A glycine, with no side chain to cover its stretch of helix, sits among the leucines and other mostly nonpolar residues of this site on Prp, a ribosomal processing cysteine protease from Bacillota. Facing it is a 69-residue minibinder with two helices joined by a loop. All structures and binding effects here are computed rather than measured, and they may be mistaken.

Target sequence: MIKATIYHNSRKQLCGYCISGHAGFAQKGEDIVCAAVSILAINTVNAIEQLTTTHFHCNANEQKGGYLKIILSDAEKGINHDTELLLKAMVMGLEDLSKEYKKYIRLNYEEV

Starting binder: MSSEEELEEYVKKALEKADKFDKKLTEIIKKSKGGVSDKDREEIAKALREFLQYVAKAVKIQEKLEEEQ

Structure prediction before any mutation:
Amino acid sequence: MIKATIYHNSRKQLCGYCISGHAGFAQKGEDIVCAAVSILAINTVNAIEQLTTTHFHCNANEQKGGYLKIILSDAEKGINHDTELLLKAMVMGLEDLSKEYKKYIRLNYEEV
Amino acid sequence: MSSEEELEEYVKKALEKADKFDKKLTEIIKKSKGGVSDKDREEIAKALREFLQYVAKAVKIQEKLEEEQ
């Protein structure tokens, strides 16, 4: 089971995400869904780093099925428009994957 | 074409569409004057849908192969 948590601030702006279970044991096509989630999550953090000036905290651990957590710095000041686009595009993909593959992925939202 | 060959082809296509999706986002960010247009949003959604369509095809074949083993 892949777990995806999308973080938003008190202004309802996207400000981070946490993906876990994306490198665990997979069955019956779960490997491909894990790869799709990993591509979306990893490409997004790389794009934020390469294309924007937004700073973030990254916590990554490959043990126990994988763990990746991204929290944007200074979210209370407002979120850069380019970073918001990148996060929204990733969330669109994760929402579609979650709707199609409910047995492989669970998507949750949390205020931070 | 065997199921294994179809799987490899759909995975290859999914990776190509993932690259296209990332390139579209990069293009929009680099050209951004006055924000993201409705056309830009449509292009992002289209590129994402193409990626996810090949992911879905690959998942279906992989599940079938795993059932046969």

Each trial makes one mutation in the binder and is compared with the current lead, the best design so far, which at first is the starting binder.

Is the L52H variant predicted to be a poorer binder than the current lead? Yes, far poorer. Leu52, on the binder's second helix, packs against target Asp96 and Leu97, whereas the histidine variant cannot be placed on the target with confidence. A rigid, polar ring is probably a poor substitute for leucine beside Leu97.

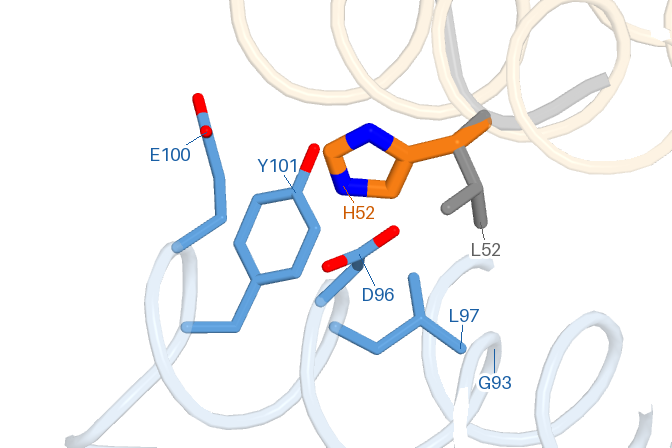
L52H near target Asp96 and Leu97, with the old side chain gray, the new one orange and target residues blue. The close-ups each come from a single predicted structure, whose polar contacts are dashed; the description keeps to bonds found in a majority of the models.

Would T26H help or hurt the interaction with the target? It is predicted to hurt badly. Thr26, on the binder's first helix, rests against target Leu51. With histidine there, no reliable arrangement of the complex emerges, perhaps because the ring needs more room than the compact threonine.

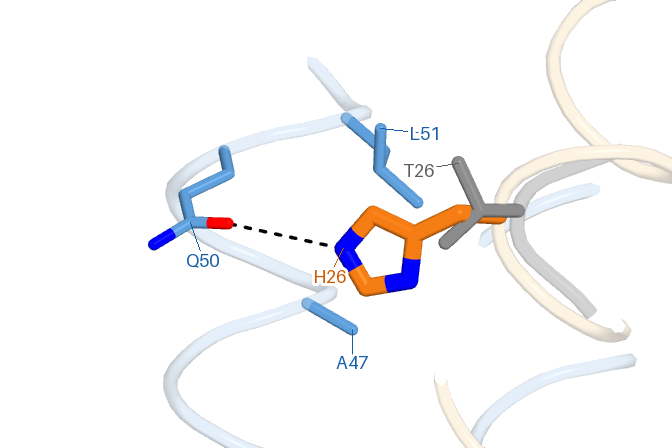
T26H beside target Ala47, Gln50 and Leu51.

How does A58V affect the binder's recognition of the target? Predicted recognition suffers greatly. Ala58, on the second helix, touches target Ile32, and valine leaves the binding geometry uncertain. Its two extra methyl groups may crowd a close contact, and valine also favors helices less than alanine does.

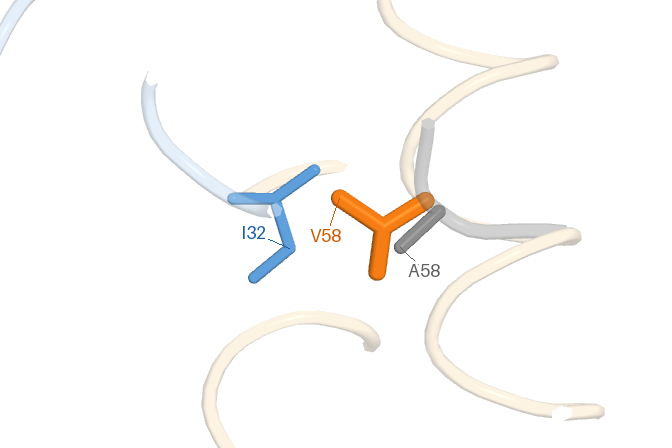
A58V next to target Ile32.

Is L25I affinity-enhancing, affinity-reducing or affinity-neutral? Strongly affinity-reducing, by prediction. The binder's Leu25 packs against target Leu85, Leu86 and Ala89, but isoleucine only grazes them. The two side chains have the same atoms, so shape is the likely cause: isoleucine branches next to the backbone, while leucine carries its fork farther out.

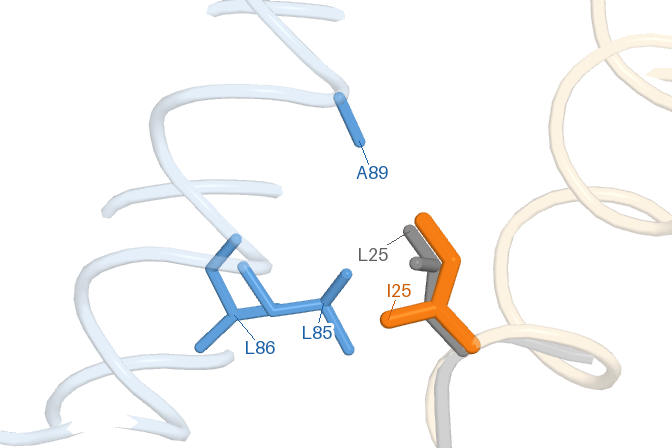
L25I facing target Leu85, Leu86 and Ala89.

Is the K30L variant expected to bind more poorly than the current lead? No, it is predicted to bind better. Lys30, on the first helix, just brushes target Leu51, and the leucine makes no lasting contact with the target. Elsewhere, binder Phe21 gains packing against target Leu40. The benefit may be indirect, through a slightly different seating of the helix. The current lead now carries K30L.

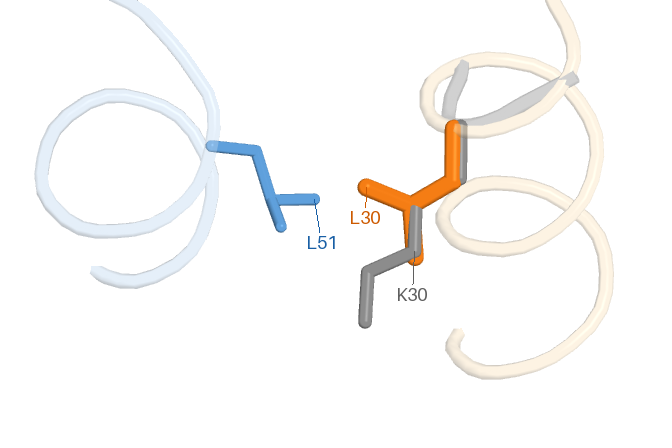
K30L near target Leu51.

Would F21V help or hurt the interaction? It hurts the modelled interaction severely. Phe21, on the first helix, spans target Leu40 and Ala89, while the valine variant finds no dependable fit. Valine is also hydrophobic, but probably too short to fill the space the ring occupies.

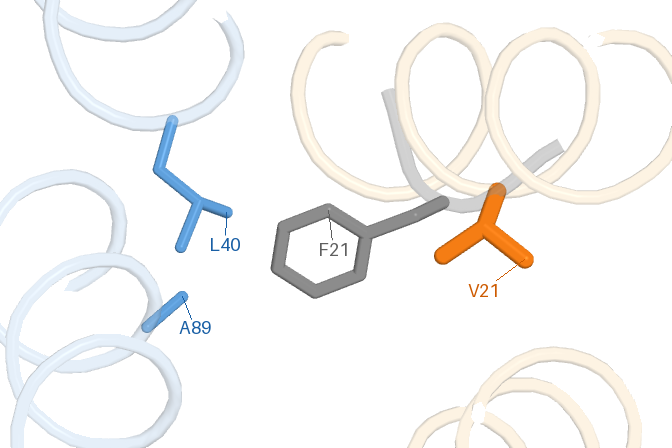
F21V laid onto the earlier design's pose, with target Leu40 and Ala89.

What does E63D do to recognition of the target? Recognition is predicted to fall sharply. Glu63, late in the second helix, forms a salt bridge with target Lys103 and a hydrogen bond with target Tyr104. Aspartate keeps the charge, yet the complex is no longer confidently modelled. Being one carbon shorter, it may not reach these partners.

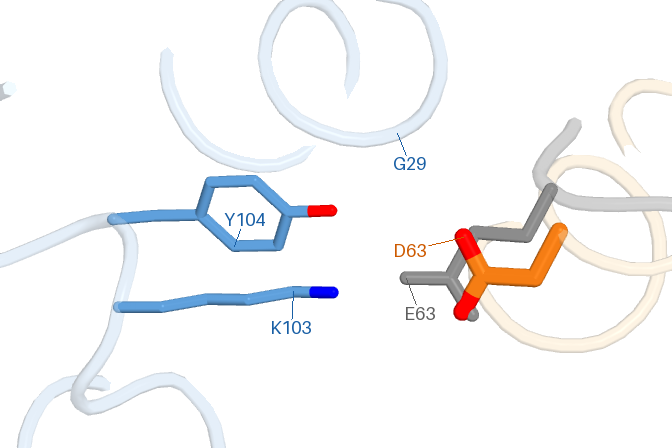
E63D with target Gly29, Lys103 and Tyr104.

Does I29Y enhance affinity, reduce it or leave it alone? It greatly reduces predicted affinity. Ile29, on the first helix, nestles among target Leu51, Asp82 and Leu86. With tyrosine, the binder's placement becomes unreliable, which suggests that a long aromatic side chain with a polar tip overfills this spot.

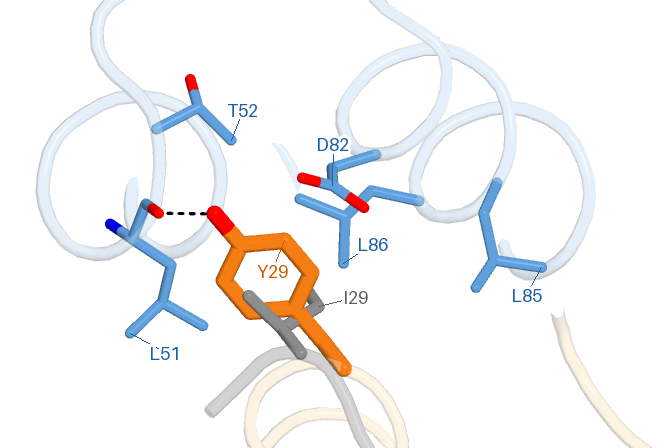
I29Y among target Leu51, Asp82, Leu85 and Leu86.

Is the L48M variant a poorer binder than the current lead? No, it is predicted to be about equivalent. Leu48, on the second helix, lies against target Met92 and the glycine, Gly93. Methionine keeps both contacts and also reaches target Leu40, while binder Phe21 loses its own contact with Leu40. The gain and loss may cancel, and Leu48 stays.

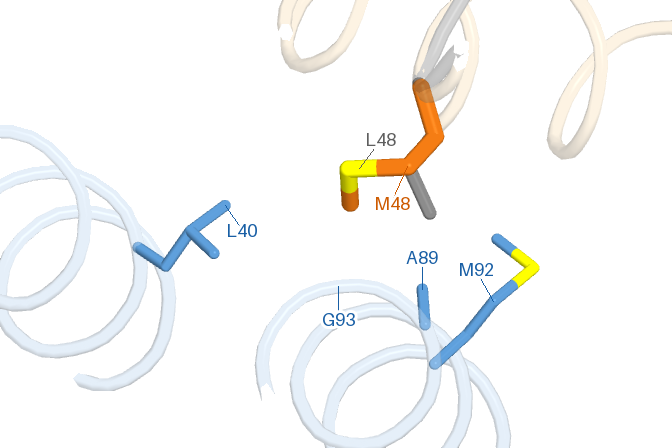
L48M with target Leu40, Ala89, Met92 and Gly93.

Would L48A help or hurt? The prediction is that it hurts a great deal. Leucine's packing against target Met92 and Gly93 gives way to a complex with no trustworthy geometry. Glycine offers no side chain to fill the gap, so the binder probably has to supply the bulk, as leucine and methionine can and alanine cannot.

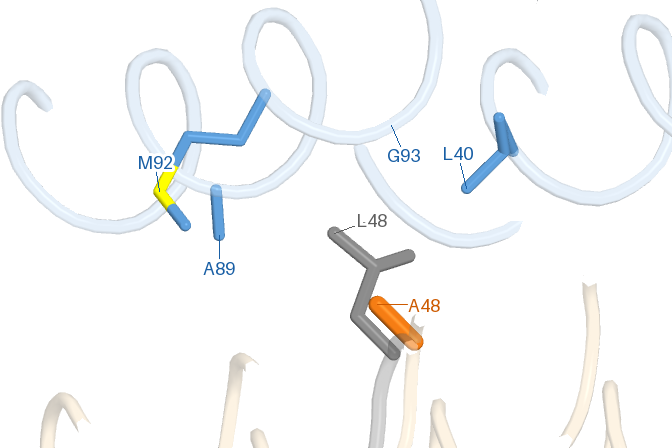
L48A opposite target Leu40, Ala89, Met92 and Gly93.

How does K20A change recognition of the target? Predicted recognition improves. Neither lysine nor alanine at this first-helix position holds a contact with the target, although binder Ile44 now packs against target Leu85. Alanine may steady the helix, but the contacts do not establish a cause. K20A joins K30L in the current lead.

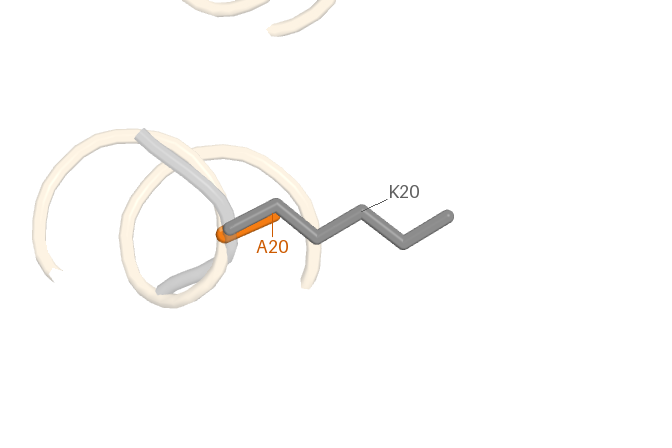
K20A, with no target residue close enough to be drawn.

Is V55L affinity-enhancing, affinity-reducing or affinity-neutral? It is computed to be strongly affinity-reducing. Val55, on the second helix, packs against target Ala36, and the leucine variant has no convincing position on the target. The helices probably approach closely over this small alanine, leaving little space for a longer side chain.

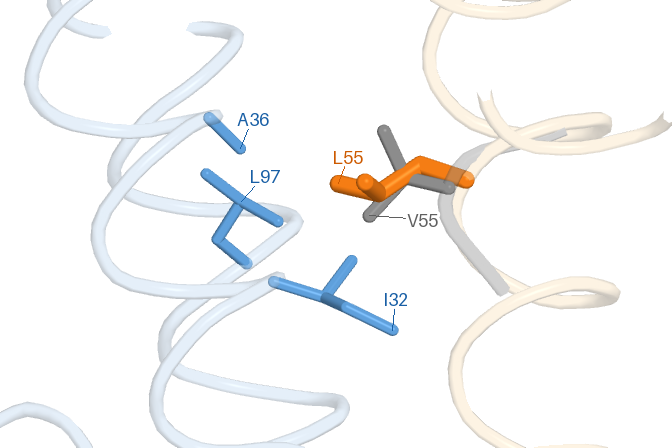
V55L near target Ile32, Ala36 and Leu97.

Does the A18M variant bind more poorly than the current lead? Yes, much more poorly in the prediction. Ala18, on the first helix, only skims target Ile39 and Asn43. Methionine packs against target Ile39 and Leu40, and binder Asp22 gains packing and a hydrogen bond with Asn43. However, binder Phe21 loses Leu40, and binder Glu63 loses its salt bridge to target Lys103. The added bulk may shift the whole binder, costing more than the new contacts repay.

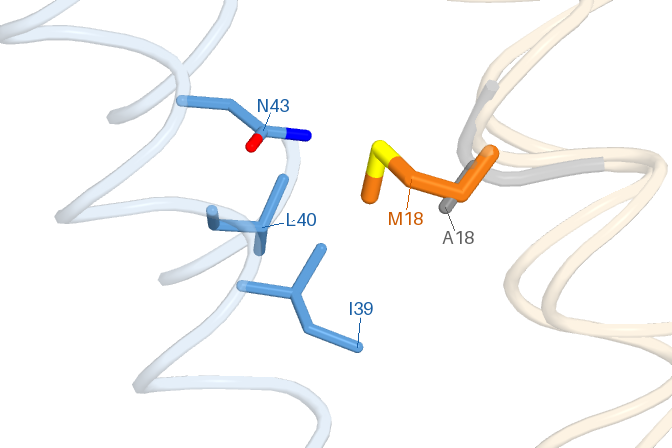
A18M beside target Ile39, Leu40 and Asn43.

Would K60E help or hurt the interaction? Neither, really, as modelled. Lys60, on the second helix, has no persistent contact with the target, and nor does glutamate. That probably explains why reversing the charge matters so little. The current lead keeps its lysine.

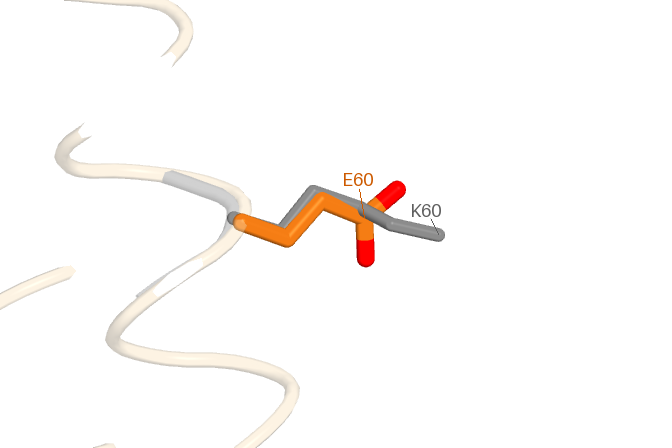
K60E, with no target residue near enough to show.

What effect does V55T have on recognition of the target? Predicted recognition suffers heavily. The binder's Val55 sits on target Ala36, whereas threonine yields no credible bound structure. Threonine has nearly valine's shape, but swaps a methyl for a hydroxyl that may be buried without a partner. Together with V55L, this suggests that both size and nonpolar character matter here.

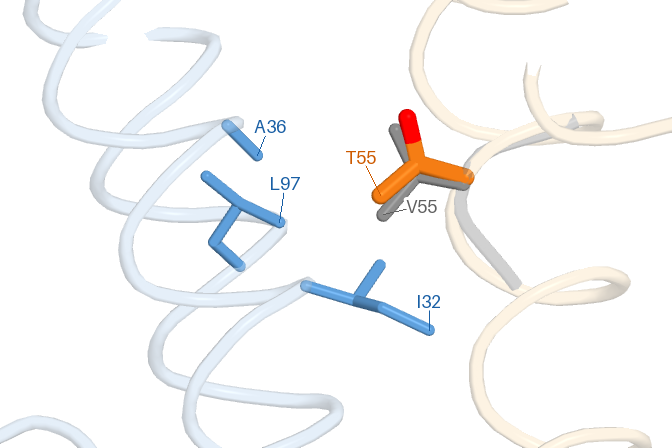
V55T near target Ile32, Ala36 and Leu97.

Does L25Y count as affinity-enhancing, affinity-reducing or affinity-neutral? Strongly affinity-reducing, according to the prediction. Leu25, on the first helix, fits against target Leu85, Leu86 and Ala89, but with tyrosine the binder's position is unresolved. Since isoleucine also fares badly, this patch appears to suit leucine's particular shape rather than bulk in general.

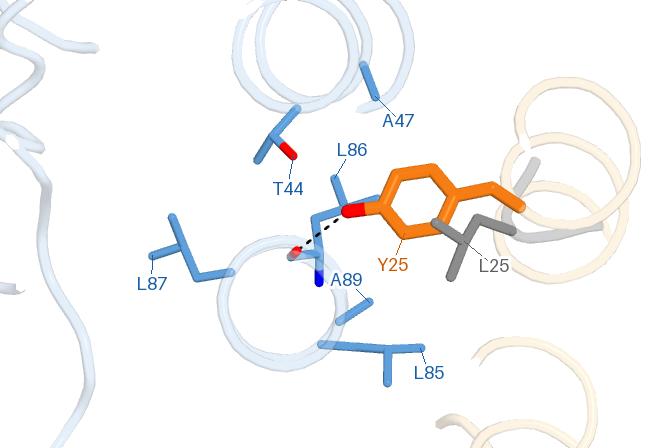
L25Y with surrounding target residues, including Leu85, Leu86 and Ala89.

The best design overall is K20A/K30L. It has a confidently modelled interface and is predicted to bind far better than the starting binder.

Final binder: MSSEEELEEYVKKALEKADAFDKKLTEIILKSKGGVSDKDREEIAKALREFLQYVAKAVKIQEKLEEEQ

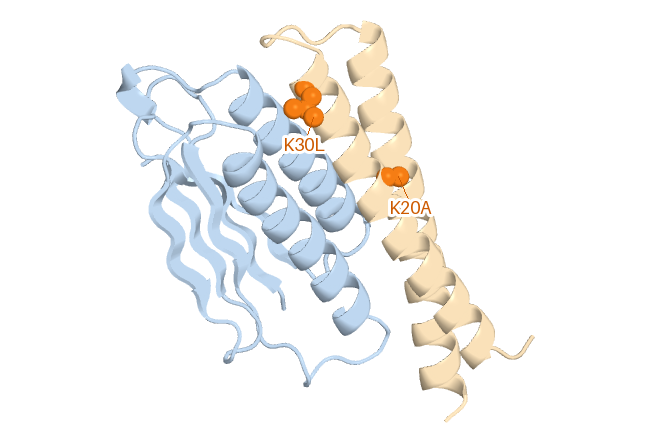
The final complex, with the target pale blue, the binder pale orange and the side chains that differ from the start as orange spheres.

For this target, the predictions favor a closely fitted, mostly nonpolar face. On the binder's first helix, that means a large ring at Phe21 against target Leu40 and Ala89, leucine at 25 against Leu85, Leu86 and Ala89, and compact Thr26 and Ile29 around target Leu51. On the second helix, they favor leucine or methionine at 48 over target Met92 and Gly93, leucine at 52 beside Leu97, valine at 55 on Ala36 and alanine at 58 against Ile32.

At the polar end, binder Glu63 appears to need its full length to reach target Lys103 and Tyr104. Binder Val36, Ile44, Phe51, Val59, Gln62 and Glu66 also make contacts, though their preferences are untested.

The predictions argue against adding bulk at binder positions 18, 25, 26, 29, 55 and 58, shortening 21, 48 or 63, and placing polar groups at 52 or 55. Even a change in branching at 25 is costly. Both predicted gains come from replacing first-helix lysines that have little or no target contact, so the favored design preserves the packed face and carries alanine at 20 and leucine at 30.